# Mutating a minibinder against an archaeal RelE/ParE toxin

The target was an archaeal toxin of the RelE/ParE family, from a type II toxin-antitoxin system.

Target sequence: MFEFDLSDKFRKTLIKLSKKDPIIARAINRKIKEIINRSEEEIHIYKNLMHGLKNLKRVHITEWLIMTFEVDLENKIILFTNIASRDDVYKRK

Starting binder sequence: MRYYDKMSKEEVLEFIDVLEFLFGHVGGDKAKELLEKAKEYAKNGDLKSAYKEVIKALNELEQ

The predicted pose of the binder on its target:
Amino acid sequence: MFEFDLSDKFRKTLIKLSKKDPIIARAINRKIKEIINRSEEEIHIYKNLMHGLKNLKRVHITEWLIMTFEVDLENKIILFTNIASRDDVYKRK
Amino acid sequence: MRYYDKMSKEEVLEFIDVLEFLFGHVGGDKAKELLEKAKEYAKNGDLKSAYKEVIKALNELEQ
Repeated sequence: MFEFDLSDKFRKTLIKLSKKDPIIARAINRKIKEIINRSEEEIHIYKNLMHGLKNLKRVHITEWLIMTFEVDLENKIILFTNIASRDDVYKRK
Repeated sequence: MRYYDKMSKEEVLEFIDVLEFLFGHVGGDKAKELLEKAKEYAKNGDLKSAYKEVIKALNELEQ
């Protein structure tokens, strides 16, 4: 099981979402617990956020909400870095 | 919109547990106290008071 931490950006966003929609907060929590309970072999199943962002992984919380995290296999720690809408993450230039 | 007004007792308790898990070591003593107070209200069936205490706790965590 991985240890975990929340970046300041992640924590602030999570607090705002929790005030607005407790269902989203519960979904985020379920996904965090799922991720930190992966084995070191299984953690590779998660996709990178974008091609070229090799250290930053992403999962969908909902169809429209994405959570990102970084995996430190050496120390067995996961840092949750951001929560952003799909429109904001995948908006093109 | 007051989604908390329509949550069941079990949903409110689960939500409080989520907040304790995610913020348990980064929140100050005040936020922890407010979450414990919210949990006691929810256990007693006073979901309106539990909701108020949860919002106060989230405001504390935001500071």

Nothing was measured in the laboratory: all structures and effects on binding were computed.

## Candidate 1: E14L/F15K/E62I

In binder helix 1, Glu14 grazed target Arg26, and Phe15 rested on target Ser18 and Pro22. In helix 3, Glu62 lay against target Ile15 and formed a salt bridge with Lys19.

Predicted binding was far weaker, with no reliable binding pose. Losing an aromatic contact and a charge pair together may have been responsible. The starting design remained the parent.

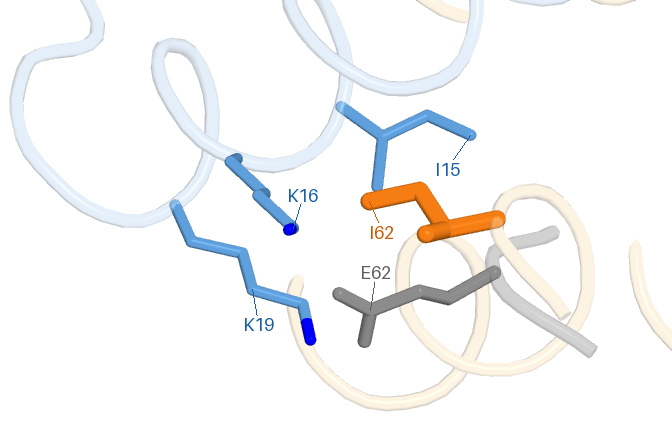
E62I overlaid on the parent's pose near target Ile15, Lys16 and Lys19, with the old side chain gray, the new one orange and target residues blue. Here and below, any dashes link polar atoms that lie close in one sampled model; the text goes by what most predictions agree on, which may be fewer bonds.

## Candidate 2: M7I/L58I

Binder Met7, in a loop, touched target Pro22, while Leu58 in helix 3 met target Ile15, Ser18 and Lys19.

The candidate was predicted to bind more weakly and was dropped. Ile7 made no stable contact and Ile58 reached only Lys19, although binder Glu14 settled against target Arg26. Isoleucine branches close to the backbone and perhaps could not cover the same surface.

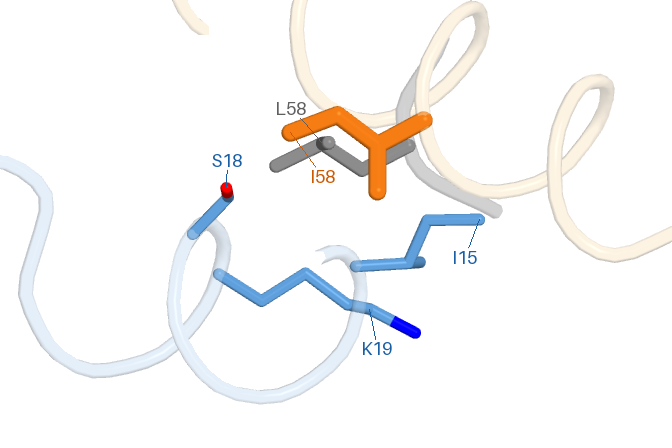
L58I beside target Ile15, Ser18 and Lys19.

## Candidate 3: E14S/Y51F

Binder Glu14 only brushed target Arg26, and Tyr51 in helix 3 had no consistent partner.

The predicted effect was positive, and this became the parent. Ser14 remained peripheral, but Phe51 packed against target Pro22. Binder Phe15 also gained contact with target Arg26, and binder Ile55 with target Lys19. A ring without its hydroxyl may have suited the nonpolar proline better, though neither mutation was tested alone.

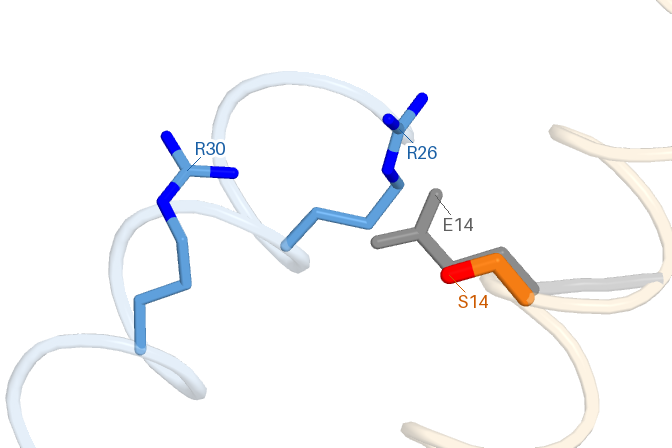
E14S near target Arg26 and Arg30.

## Candidate 4: F15H/L58K

Binder Phe15 now covered target Ser18, Pro22, Ala25 and Arg26, while Leu58 sat against target Ile15, Ser18 and Lys19.

The pair was predicted to be severely damaging, leaving no dependable pose. Histidine is smaller and more polar than phenylalanine, and Lys58 would bring positive charge close to target Lys19. Either could have disrupted the packing.

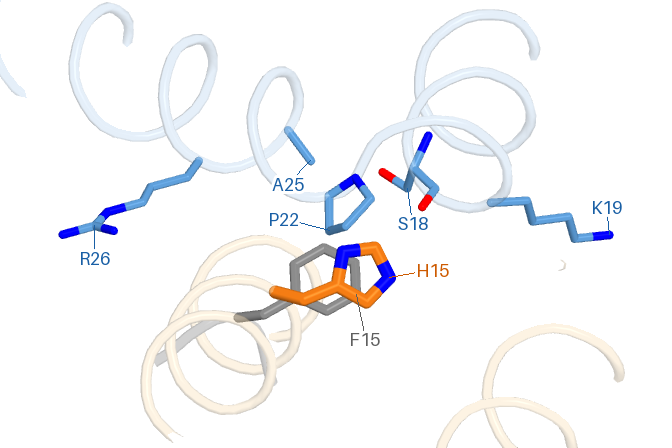
F15H among target Ser18, Pro22, Ala25 and Arg26.

## Candidate 5: E11K/L22W

In binder helix 1, Glu11 leaned on target Arg26, and Leu22 nestled among target Leu14, Asn29 and Ile32.

Predicted binding was much weaker, and the binder could not be placed with confidence. Lysine may have repelled Arg26, and the rigid tryptophan ring may have been too wide for the space around Leu22.

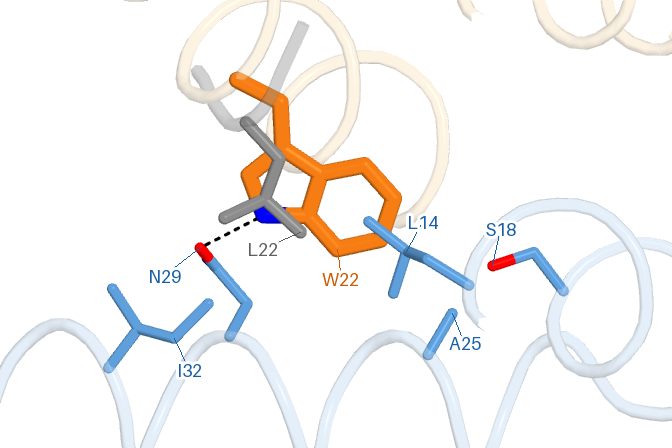
L22W beside target Leu14, Asn29 and Ile32.

## Candidate 6: L19K/L61F

Binder Leu19 in helix 1 skimmed target Ser18. Leu61 in helix 3 made a backbone hydrogen bond to target Arg11.

The predicted effect was strongly negative, with no clear pose. The old contacts did little to explain this, although a charge at position 19 or a ring at 61 might have disturbed the binder's own helix packing.

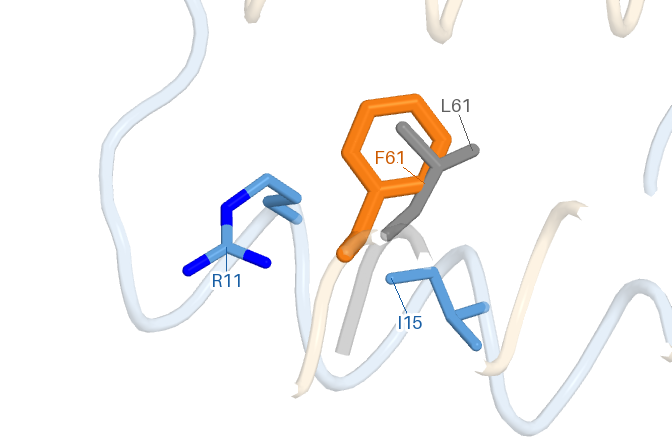
L61F overlaid on the parent's pose near target Arg11 and Ile15.

## Candidate 7: L58W/N59E/E62R

These helix 3 residues all engaged target Lys19: Leu58 by packing, Asn59 by a hydrogen bond and Glu62 by a salt bridge.

The candidate was predicted to bind far more weakly, and no convincing complex emerged. Arg62 would face a like charge, and Trp58 may have crowded the target helix. Any attraction from Glu59 was apparently insufficient.

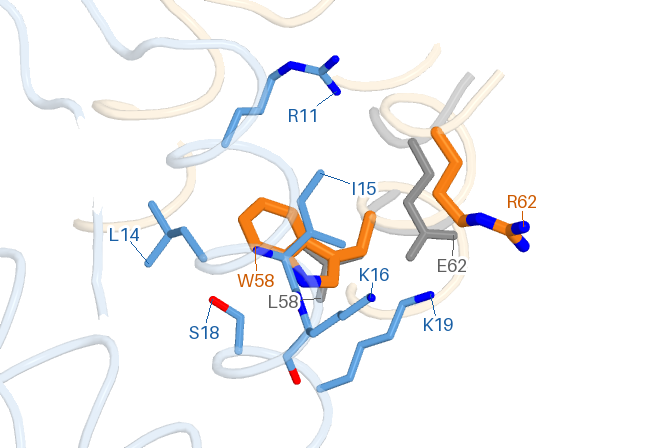
L58W/E62R overlaid on the parent's pose near target Ile15, Ser18 and Lys19.

## Candidate 8: V18I/L22N/L58F

Binder Val18 in helix 1 touched target Arg26 and Asn29. Leu22 met target Leu14, Asn29 and Ile32, and Leu58 met target Ile15, Ser18 and Lys19.

Together the mutations were predicted to be very harmful, and the pose was uncertain. Asparagine put a polar amide in a largely hydrophobic site, a plausible cost, while positions 18 and 58 had to accommodate extra bulk.

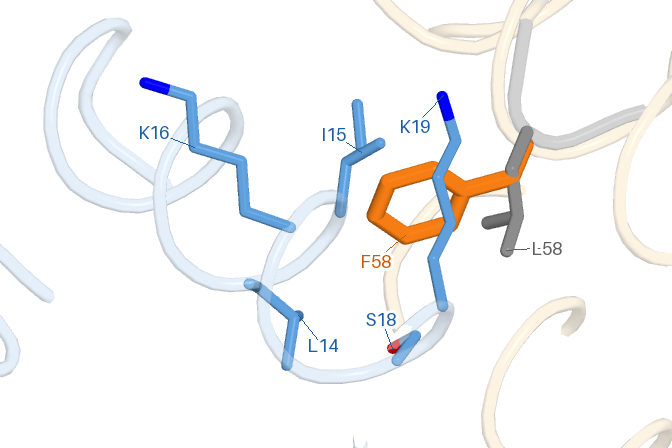
L58F overlaid on the parent's pose near target Ile15, Ser18 and Lys19.

## Candidate 9: L22F/E62K

Binder Leu22 occupied the patch around target Leu14 and Ile32, and Glu62 paired with target Lys19.

Predicted binding was far weaker, without a settled pose. Reversing the charge probably turned attraction to Lys19 into repulsion, and a flat ring may have fitted poorly at position 22.

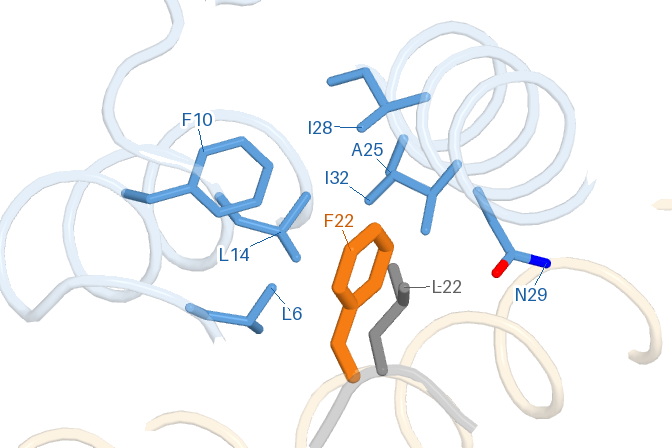
L22F among target Leu14, Ile28, Asn29 and Ile32.

## Candidate 10: F51N/E62I

Binder Phe51 rested on target Pro22, while Glu62 contacted target Ile15 and Lys19.

The combination was predicted to be highly damaging and gave no reliable pose. Isoleucine could in principle pack against Ile15 but could not form the salt bridge, and Asn51 presumably offered Pro22 less nonpolar surface.

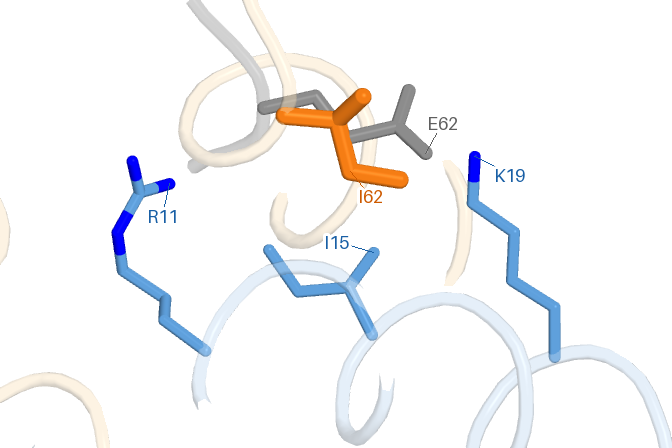
E62I overlaid on the parent's pose near target Arg11, Ile15 and Lys19.

## Candidate 11: I55L/L58W

Binder Ile55 and Leu58, about a turn apart in helix 3, both pressed against target Lys19. Leu58 also reached target Ile15 and Ser18.

The candidate was predicted to bind much more weakly, with its placement unresolved. Both positions stayed hydrophobic, which suggested a problem of shape, perhaps the bulk of tryptophan.

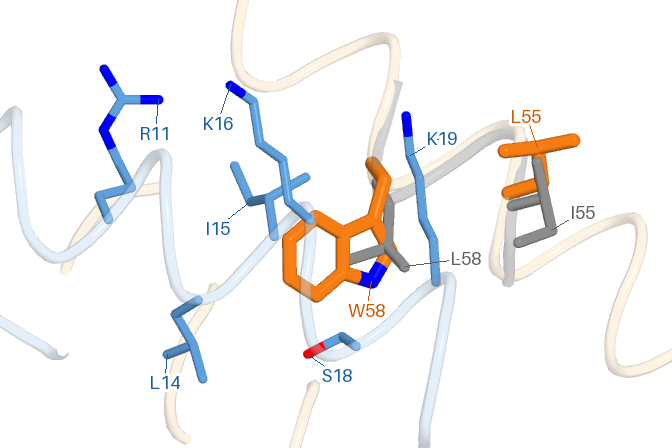
I55L/L58W overlaid on the parent's pose near target Ile15, Ser18 and Lys19.

## Candidate 12: L19T/F23V/H25Y

In binder helix 1, Leu19 grazed target Ser18, and Phe23 spanned target Leu6, Arg11, Leu14 and Ile15. Binder His25 lay against target Phe4 and hydrogen-bonded to its backbone.

The predicted effect was strongly negative, leaving no trustworthy pose. Valine probably could not fill the space vacated by Phe23. Threonine and valine also have modest helix propensity, which may have added to the cost.

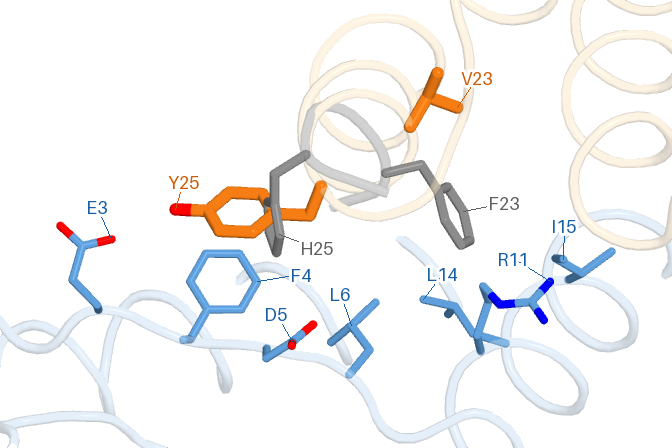
F23V/H25Y overlaid on the parent's pose near target Phe4, Leu6, Arg11, Leu14 and Ile15.

## Candidate 13: F15L/F23K/E62T

Binder Phe15 covered the surface around target Pro22, Phe23 covered that around target Leu14, and Glu62 paired with target Lys19.

Predicted binding was much weaker, and no definite pose was found. Two aromatic rings and a charge pair were removed at once, so their costs could not be separated. Lys23 was probably ill suited to a nonpolar patch bordered by target Arg11.

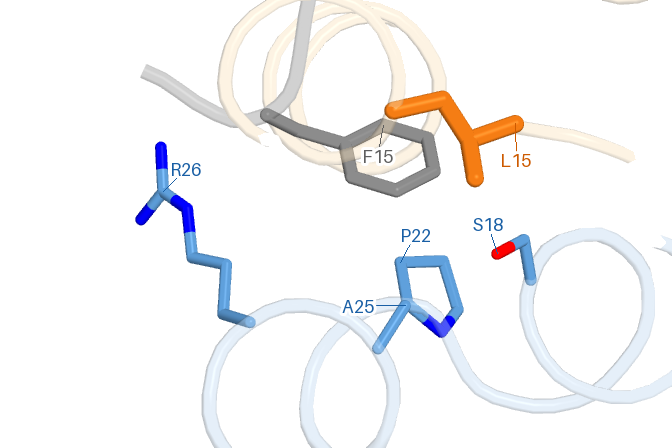
F15L beside target Ser18, Pro22, Ala25 and Arg26.

## Candidate 14: S14D/V18S

In the parent, still candidate 3, Ser14 scarcely reached target Arg26, and Val18 rested on target Arg26 and Asn29.

The candidate was predicted to bind more tightly and became the parent. Asp14 packed against Arg26 and formed a salt bridge with it, while binder Ser18 touched and hydrogen-bonded to Asn29. Binder Phe21 also gained contact with target Ile36. This polar stretch of the target seemed to reward matching polar partners, though each mutation's share was unknown.

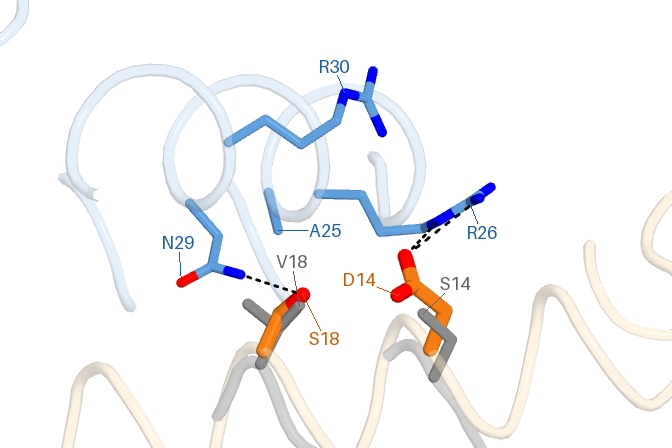
S14D/V18S beside target Arg26 and Asn29.

## Candidate 15: Y3W/L22M/H25K

Binder Tyr3, in a loop, lay along target Lys20, Asp21 and Pro22 and hydrogen-bonded to the Lys20 backbone. In this parent, Leu22 touched target Leu14 and Asn29, and His25 had no stable contact.

The set was predicted to be advantageous and was carried forward. Met22 added target Ile28 and Ile32 to the old contacts. Lys25 formed a salt bridge with target Glu3 and a hydrogen bond to the backbone of target Phe4. Trp3 kept only Pro22, which binder Phe51 no longer touched. The reach of the flexible methionine and lysine may have outweighed these losses.

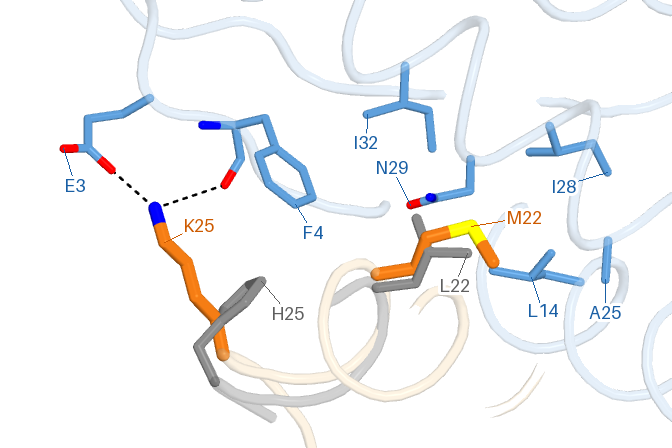
L22M/H25K with target Glu3, Phe4, Leu14, Ile28, Asn29 and Ile32.

## Candidate 16: F23I/I55V/L58I

Binder Phe23 still spanned target Leu6, Arg11, Leu14 and Ile15. Binder Ile55 touched target Lys19, and Leu58 touched target Ser18 and Lys19.

Predicted binding was far weaker, with no credible pose. All the replacements were hydrophobic but smaller or differently branched, so they probably failed to reproduce the parent's fit.

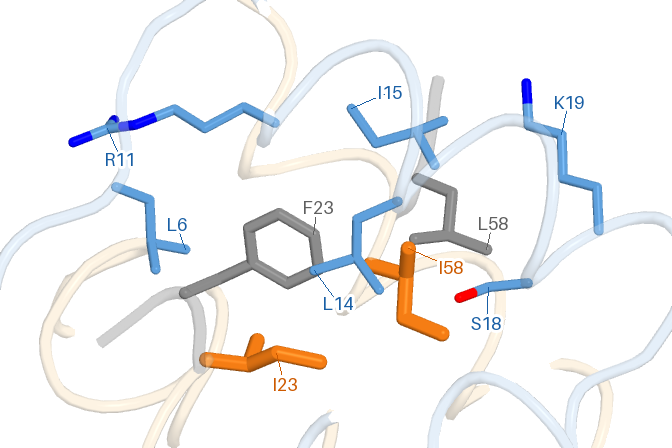
F23I/L58I near target Leu6, Leu14, Ile15, Ser18 and Lys19.

## Candidate 17: V26F/L35F

Binder Val26 in helix 1 touched target Arg11. Leu35 in helix 2 made no lasting contact with the target.

The mutations were predicted to be tolerated, with binding about unchanged, and the parent was retained. Phe26 reached target Leu6 as well as Arg11, while Phe35 stayed out of the interface. The added contact brought no evident net benefit.

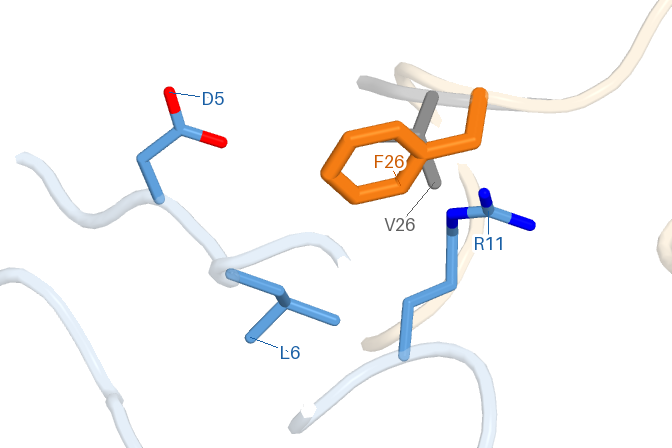
V26F beside target Asp5, Leu6 and Arg11.

## Candidate 18: E10D/E62A

Binder Glu10 in helix 1 had no regular target partner. Glu62 lay against target Ile15 and paired with Lys19.

The predicted effect was strongly negative. Ala62 only grazed those residues, Asp10 found no partner, and binder Asp14 lost its packing against target Arg26. Removing the Glu62 contacts was the likeliest cause, although Asp10 may also have unsettled helix 1.

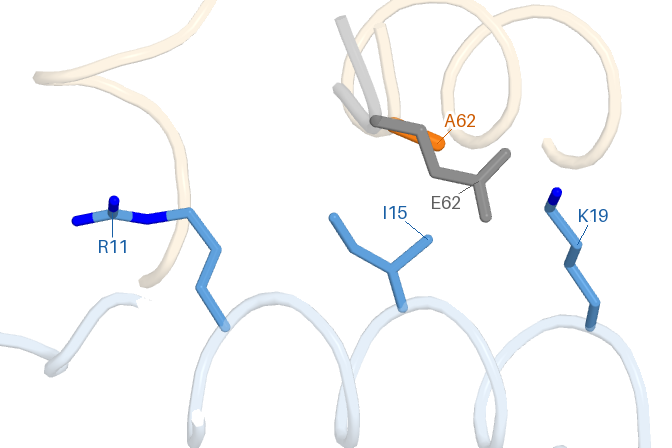
E62A near target Arg11, Ile15 and Lys19.

## Candidate 19: G24S/V26F

In binder helix 1, Gly24 made no persistent target contact, and Val26 rested on target Arg11.

The candidate was predicted to bind more weakly and was not kept. Phe26 touched target Asp5, Leu6 and Arg11, while Ser24 stayed out of contact. Because V26F had appeared harmless alongside L35F, suspicion fell on Ser24, but the interface contacts did not explain the loss.

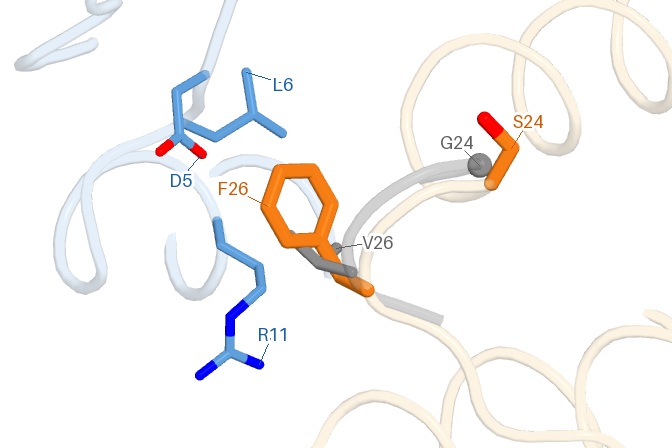
G24S/V26F near target Asp5, Leu6 and Arg11.

## The final design and what the target favors

Candidate 15 was the best design, predicted to bind far more tightly than the start and with a confidently modelled interface. It carried Y3W/E14D/V18S/L22M/H25K/Y51F.

Final binder sequence: MRWYDKMSKEEVLDFIDSLEFMFGKVGGDKAKELLEKAKEYAKNGDLKSAFKEVIKALNELEQ

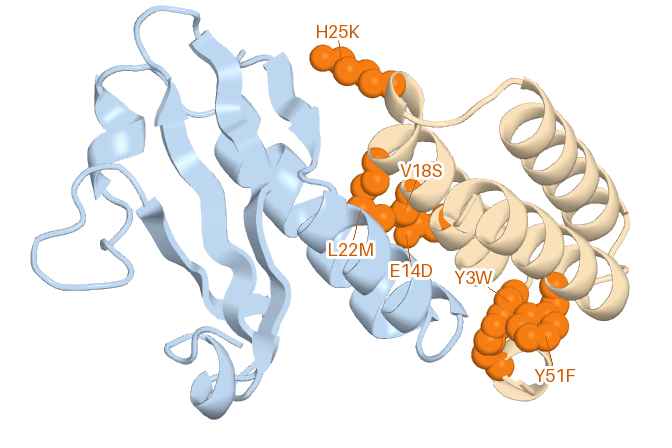
The final complex, with the target pale blue, the binder pale orange and side chains that differ from the start as orange spheres.

Mutations always came in groups, so preferences at single positions were inferences. In binder helix 1, the predictions favored a closely fitted hydrophobic center: Phe15 over target Pro22 and Ala25, Phe23 over target Leu6, Leu14 and Ile15, and flexible Met22 reaching target Ile28 and Ile32. Binder Phe21, never varied, covered target Phe4, Lys33 and Ile36. Around this center they favored polar partners: Asp14 for target Arg26, Ser18 for target Asn29 and Lys25 for target Glu3.

In helix 3, the predictions favored surrounding target Lys19 with nonpolar Ile55 and Leu58, hydrogen-bonding Asn59 and acidic Glu62.

Every candidate that replaced binder Phe15, Phe23, Leu58 or Glu62 was predicted to bind more weakly, even when the replacements were chemically similar. The predictions also argued against aromatic rings or asparagine at binder position 22, and against positive charges facing target Lys19 or Arg26.